The binder, a nanobody, covered a patch of helices and adjoining loops on a bacterial ArsC family transcriptional regulator, a surface on which leucines lay among charged and polar side chains.

Target sequence: MKLYHYPKCSTCKQAIKFLRERGADAQLINIVEQTPSAQELEQMLAIYNGNIKKLFNTSGIQYRELAIKDRLPALSTQQAIELLVNNGMLIKRPFLLLGGNSQVKGAVGFKPEEWSELLV

Starting nanobody sequence: QVQLQESGGGLVQAGGSLRLSCAASGNISSFDYLGWYRQAPGKEREFVAGIGGSRTSYADSVKGRFTISRDNAKNTVYLQMNSLKPEDTAVYYCAAAILSKGLLYWGQGTQVTVSS

Backbone model:
């Protein structure tokens, strides 16, 4: 399983602790140094039923400074994914992907009950 | 090095129309997003209209009265403003984004004044 995180993010630290306490072995990736791939973002988008806004860090400074709220309705899904690939601080974190080729599971943002169900 | 230049502002009576233009200068390979924003004295800059790909979006306050369009060959975006109201009085700014750069570029603005 892969966990894209930001080291300074407290919810990311909580998610890492949560995974360790449950014996889940995750590859930790600093989301600023390496963003999720376009394919991984498309997988997460499918998990959220095409709701691309769920993948954005809407509380972030870059979200406001780049006017993402205003731009997003006018962008295609492909353009929005390209924006996320190129701007790791815009991506909602922690960003968790797990599962095999037949079924990918995951979530953005740490919610203990939801993440407990993902690990079953 | 994207430079944006607005034109077409001016003084108009309520109920009138204006067409704003925003031309880019320099070497632009593509626009992924073009938008119009406005700022009245003492207020924050607010979104008016945006265009990207094949989609457009409008603020509720201008929907049905304003139309954004683009001419890709000229790298120019237009804002057709109809049924103008005194509350539309503001400095109008165009904005552009090049998706691969993660940057938002702003023009210097053009004044629109709608008299009652």
């Amino acid at each position: 399983m892969k966990l894209y995180h930001y080291p300074k993010c407290s919810t990311c630290k909580q998610a890492i602790k949560f995974l360790r306490e449950r014996g889940a072995d995750a590859q930790l990736i600093n989301i600023v140094e390496q963003t999720p791939s376009a394919q991984e973002l498309e997988q997460m988008l499918a998990i959220y039923n095409g709701n691309i806004k769920k993948l954005f860090n809407t509380s972030g400074i870059q979200y406001r400074e780049l006017a993402i709220k205003d731009r997003l309705p006018a962008l295609s899904t492909q353009q929005a994914i390209e924006l996320l690939v190129n701007n790791g601080m815009l991506i909602k974190r922690p960003f968790l992907l797990l599962g095999g080729n037949s079924q990918v599971k995951g979530a953005v943002g740490f919610k203990p009950e939801e993440w407990s169900e993902l690990l079953v | 090095q994207v430079q944006l230049q607005e034109s077409g502002g001016g003084l108009v009576q309520a109920g009138g129309s204006l067409r704003l233009s925003c031309a880019a200068s320099g070497n632009i390979s593509s626009f992924d997003y073009l938008g119009w924003y406005r700022q009245a004295p003492g207020k924050e800059r607010e979104f008016v209209a945006g265009i990207g790909g094949s989609r457009t979006s409008y603020a509720d306050s201008v929907k049905g009265r304003f139309t954004i369009s683009r001419d890709n060959a000229k790298n120019t975006v237009y804002l057709q403003m109809n049924s103008l109201k005194p509350e539309d009085t503001a400095v109008y700014y165009c904005a552009a984004a090049i998706l691969s750069k993660g940057l938002l570029y702003w023009g210097q603005g053009t004044q629109v004044t709608v008299s009652s």

Every structure and binding outcome described here was computed, not measured. Residues are numbered sequentially along each chain, not by an antibody scheme.

In the starting model, the binder's framework residues Y37 and F47 rested against target D70, with Y37 hydrogen-bonded to it. Binder R55, in CDR2, lay against target A74 and hydrogen-bonded to the backbone of L75. Each trial modified the incumbent, the best design up to that point.

Trial 1 introduced L99P in CDR3, where leucine had contacted target Q79, E82 and L83. With proline installed, the design was predicted to be an inferior binder and was dropped. No reliable pose emerged, but proline may have distorted the loop or covered less of the helix.

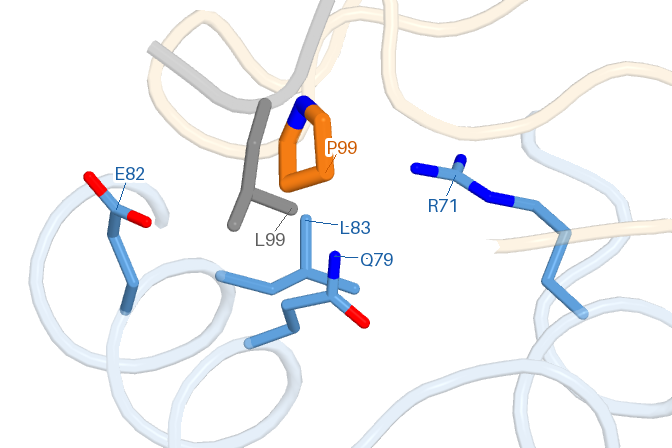
L99P with target R71, Q79, E82 and L83; close-ups show the old side chain in gray, the new in orange and target residues in blue. These views use one predicted model apiece and draw its polar contacts as dashes; only those that persist from model to model count as bonds in the text.

Trial 2 made Y33W in CDR1, where tyrosine had rested on target R71 and A74. The variant looked like a far better binder in the prediction and became the incumbent. Tryptophan kept R71 and met L75 in place of A74, suggesting that its broader ring better suited the arginine and the nearby leucine.

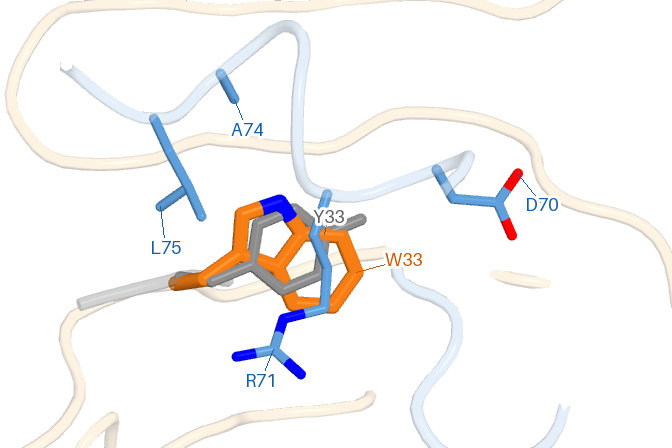
Y33W with target D70, R71, A74 and L75.

Trial 3 combined S57N/I98Y. In CDR2, S57 had grazed target D70, P73 and A74, while I98 in CDR3 had no consistent contact. The pair seemed to help predicted binding and was carried forward. N57 hydrogen-bonded to the target's D70 backbone and lay against P73, Y98 brushed R71, and binder W33 lost its contact with L75. The longer amide's reach was a plausible cause, although neither substitution was tested alone.

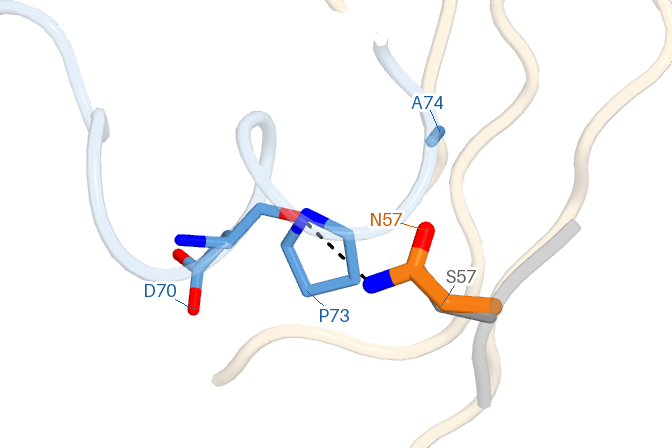
S57N with target D70, P73 and A74.

Trial 4 placed G102P in CDR3, where glycine had lightly touched target L66 and N87. With this substitution, the design was predicted to be a superior binder and became the incumbent. Proline only skimmed the same residues and Q62, so the gain may have come from stiffening the loop.

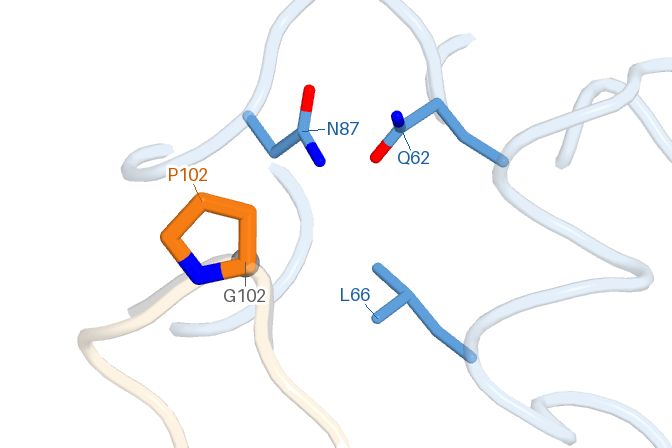
G102P with target Q62, L66 and N87.

Trial 5 tested W33E/L104V. W33 had lain against target R71, and L104 in CDR3 against L66. The variant looked like a far worse binder than the incumbent in the model and was discarded. E33 formed a salt bridge with target R71 and contacted L75, and V104 retained L66, but binder Y37 lost its hydrogen bond and packing with D70. The charge pair apparently did not offset that loss and the smaller nonpolar side chains.

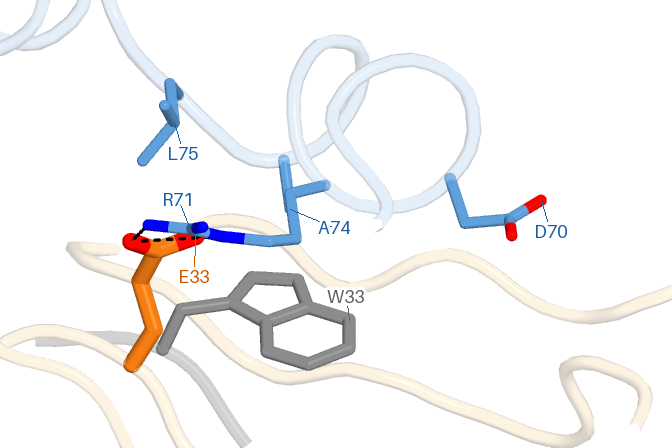
W33E with target D70, R71, A74 and L75.

Trial 6 made Y98D, replacing a tyrosine that had brushed target R71. The substitution seemed to hurt predicted binding and was not kept. Aspartate found no steady partner, although binder W33 regained target L75 and the binder's L99 backbone hydrogen-bonded to N86. The ring may have contributed more than its light contact implied, perhaps by supporting the loop.

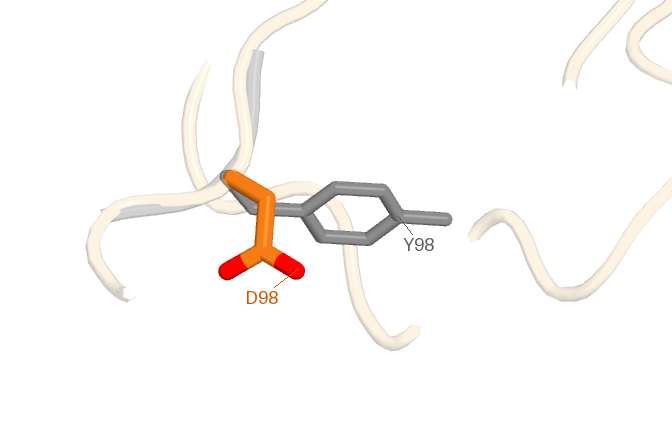
Y98D, with no target residue near enough to be drawn.

Trial 7 introduced P102W, where proline had skimmed target Q62, L66 and N87. With tryptophan installed, the binder was expected to be inferior, and proline stayed. W102 lay against target N86 and N87 and hydrogen-bonded to the N86 backbone. These added contacts were presumably worth less than proline's restraint on the loop.

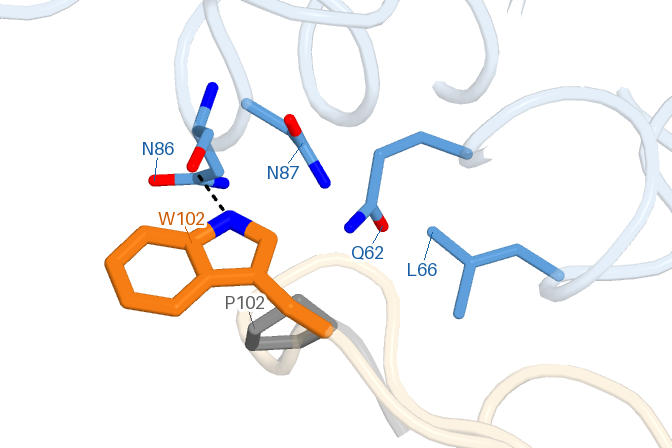
P102W with target Q62, L66, N86 and N87.

Trial 8 made A97W in CDR3, where alanine had just reached target R71. The variant was modelled as a far worse binder and was rejected. W97 pressed against target R71, L75 and L83, while binder L104 gained R71 and binder L99 lost L75. The bulky ring probably intruded on space that its neighbours had used better.

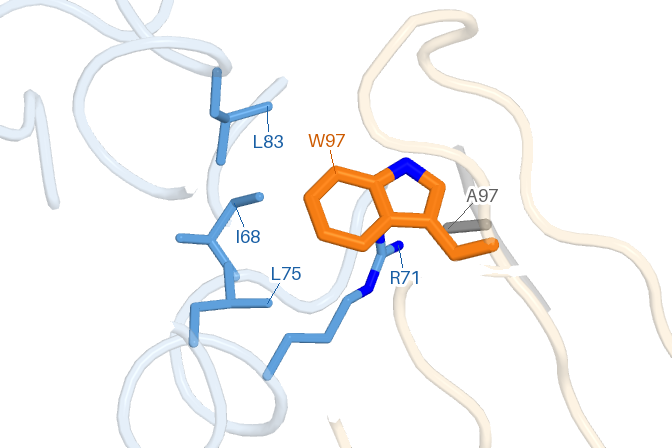
A97W with target I68, R71, L75 and L83.

Trial 9 combined L99D/L103W in CDR3. L99 had nestled among target L75, Q79, E82 and L83, whereas L103 had grazed L66. The pair seemed to weaken predicted binding and was dropped. D99 made no steady contact, W103 remained peripheral, and binder L104 lost L66. Elsewhere, the binder's D32 and P102 backbones gained hydrogen bonds to target Q79 and R71, respectively, and W33 regained L75. A carboxylate likely suited neither the target's leucines nor E82, though its effect was not isolated.

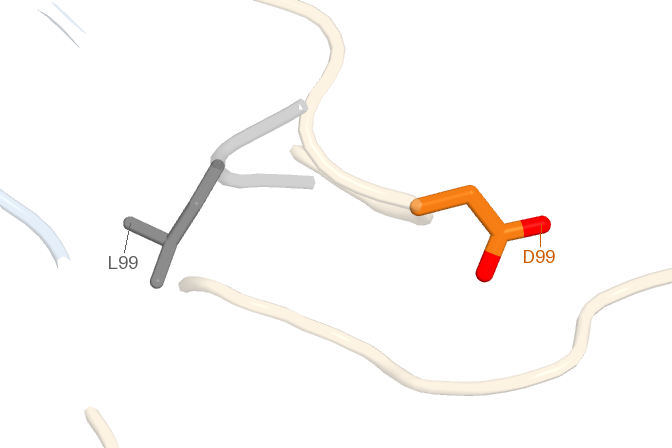
L99D, with the old binder laid onto the new pose and no target residue near enough to be drawn.

Trial 10 tested G50Q/P102E. G50 in CDR2 had lightly touched target A74, and P102 had skimmed Q62, L66 and N87. With both installed, the binder was predicted to be far inferior, and the incumbent stood. Q50 contacted target A74 and hydrogen-bonded to the D70 backbone, while binder N57 lost its hold on D70 and P73. E102 rested on target N87. Displacement of N57, loss of the proline, or both could have been responsible.

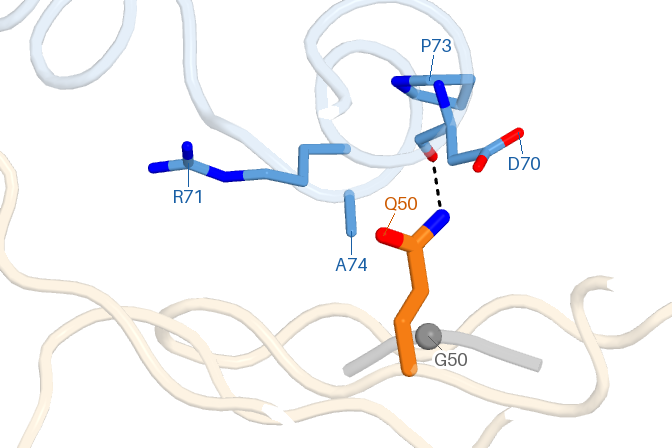
G50Q with target D70, R71, P73 and A74.

Trial 11 made W33Y/L103E, where W33 had rested on target R71 and L103 had grazed L66. In the prediction, the variant looked like a much worse binder and was set aside. Y33 contacted target R71 and A74, E103 stayed marginal, and binder P102 gained packing with L66 and a backbone hydrogen bond to R71. The result agreed with the earlier preference for tryptophan, although the added charge may also have mattered.

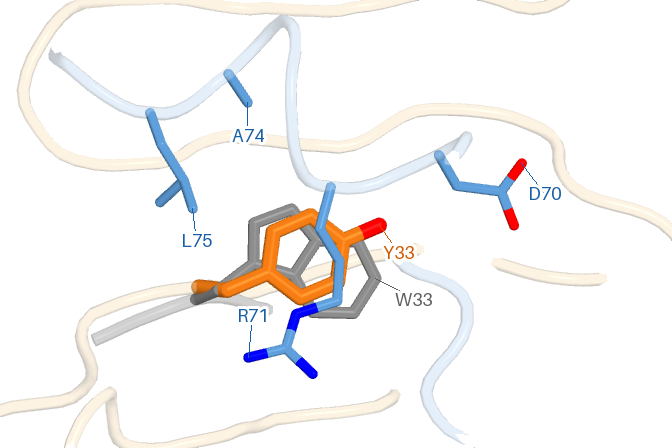
W33Y with target D70, R71, A74 and L75.

Trial 12 introduced S100N in CDR3, where serine had brushed target N86. The substitution seemed not to matter for predicted binding, so serine was retained. Asparagine made only glancing contact with target E82 and N86, consistent with a position at the rim of the interface.

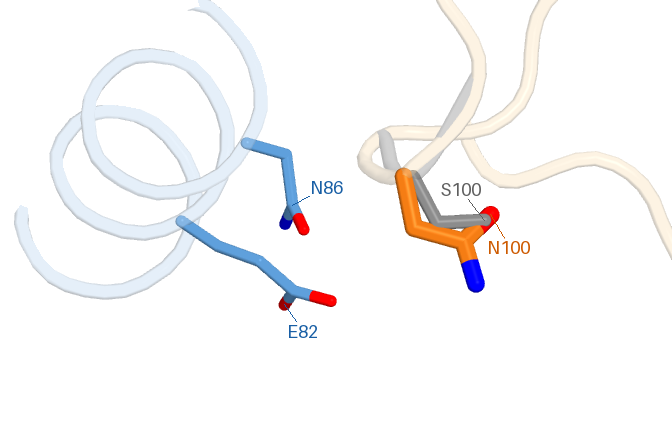
S100N with target E82 and N86.

Trial 13 made L99W at the leucine lying among target L75, Q79, E82 and L83. With tryptophan there, the binder was computed to be far inferior and was discarded. W99 kept Q79 and E82 but lost both target leucines, while binder D32 gained a salt bridge with R71. The ring was probably too large to settle into this site.

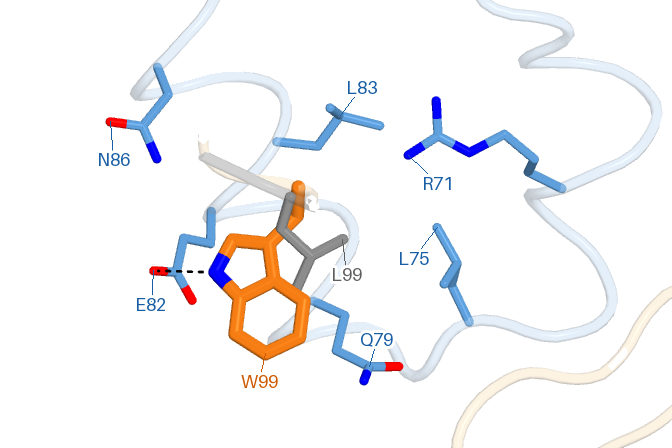
L99W with target R71, L75, Q79, E82, L83 and N86.

Trial 14 tested L103Y, where leucine had grazed target L66. The modelled variant looked like neither a better nor a worse binder, and the incumbent remained. Tyrosine touched L66 just as faintly, suggesting little direct role for this side chain, although binder L104 gained contact with R71.

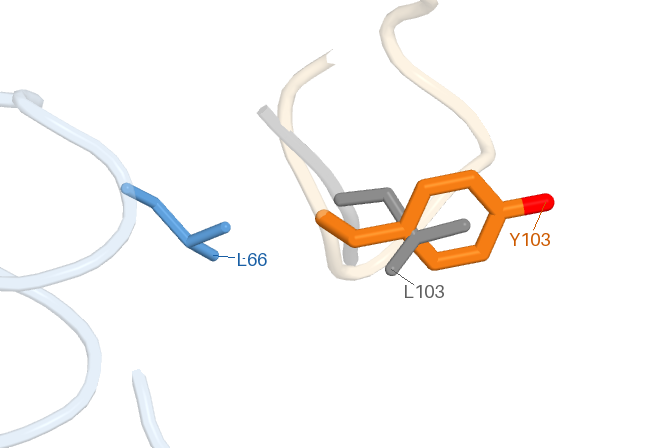
L103Y with target L66.

Trial 15 introduced L99N, again replacing the leucine that met target L75, Q79, E82 and L83. The change seemed to make little difference to predicted binding and was not adopted. N99 hydrogen-bonded to E82 and lay against E82 and L83, while binder W33 regained L75. Similar in size to leucine, asparagine may have traded some packing for a polar bond.

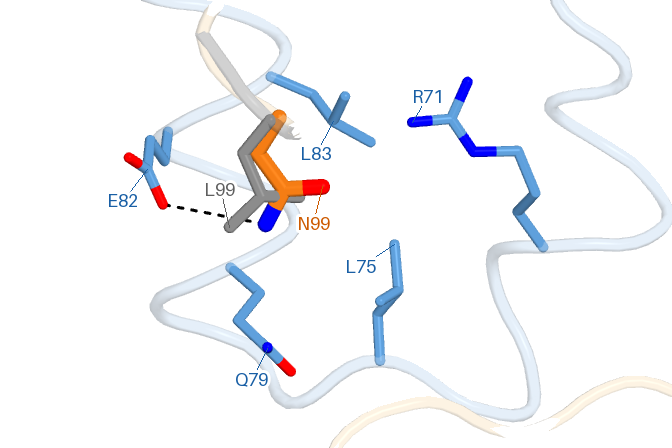
L99N with target R71, L75, Q79, E82 and L83.

Trial 16 made G50F at the glycine that had lightly touched target A74. With phenylalanine installed, the binder was predicted to be far inferior, and glycine stayed. The complex could not be placed with confidence, so no contacts explained the result, though crowding by the ring was plausible.

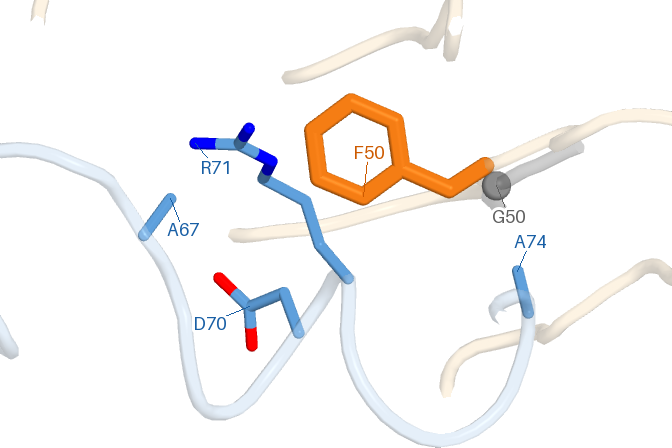
G50F with target A67, D70, R71 and A74.

Trial 17 tested T56S in CDR2, where threonine had brushed target A74. The variant looked equivalent to the incumbent in predicted binding and was not retained. Serine made the same faint contact, implying that threonine's methyl group added little.

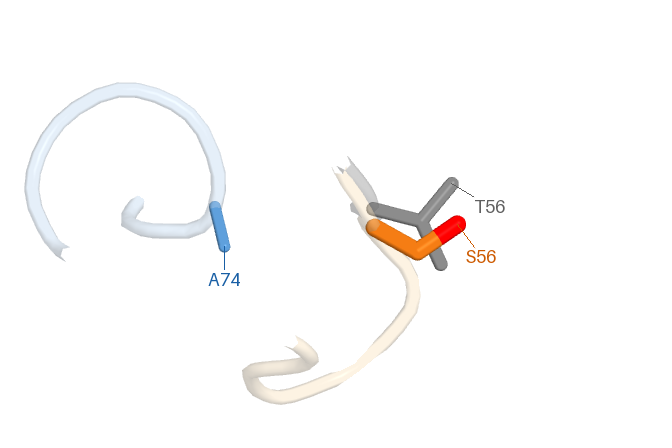
T56S with target A74.

The best design overall carried Y33W/S57N/I98Y/G102P. It was predicted to bind far better than the starting nanobody, and its interface was modelled with confidence.

Final sequence: QVQLQESGGGLVQAGGSLRLSCAASGNISSFDWLGWYRQAPGKEREFVAGIGGSRTNYADSVKGRFTISRDNAKNTVYLQMNSLKPEDTAVYYCAAAYLSKPLLYWGQGTQVTVSS

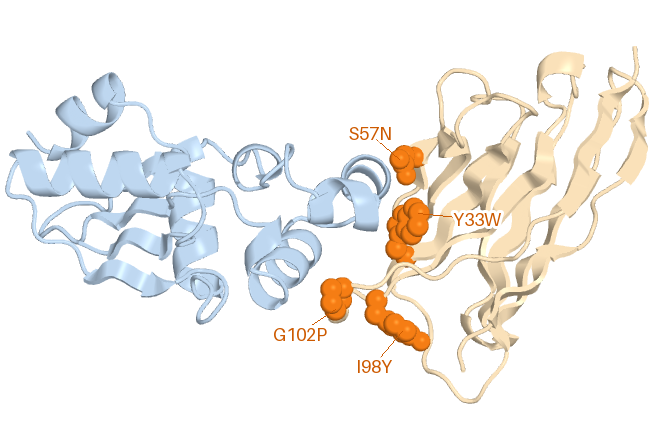
The final complex, with the target in pale blue, the binder in pale orange and side chains that differ from the start as orange spheres.

Overall, the predictions favored a binder that gripped the target stretch from D70 to L75. They preferred tryptophan at binder position 33 against target R71, in a design where Y37 and F47 covered D70 and R55 engaged A74 and L75. Asparagine at 57, reaching the D70 backbone and P73, was favored together with tyrosine at 98. In CDR3, leucine at 104 covered target L66, and proline was preferred at 102. Position 99, facing target L75, Q79, E82 and L83, did best with a medium-sized, uncharged side chain, either leucine or asparagine.

The predictions disfavored tryptophan at binder positions 97, 99 and 102, proline at 99, and a bulky replacement for glycine at 50. Every variant that added an acidic residue also fared worse, although only Y98D was tested alone. The peripheral substitutions T56S, S100N and L103Y were tolerated without predicted gain, and new contacts were a poor guide when they came at the expense of those made by binder Y37, N57 or L99.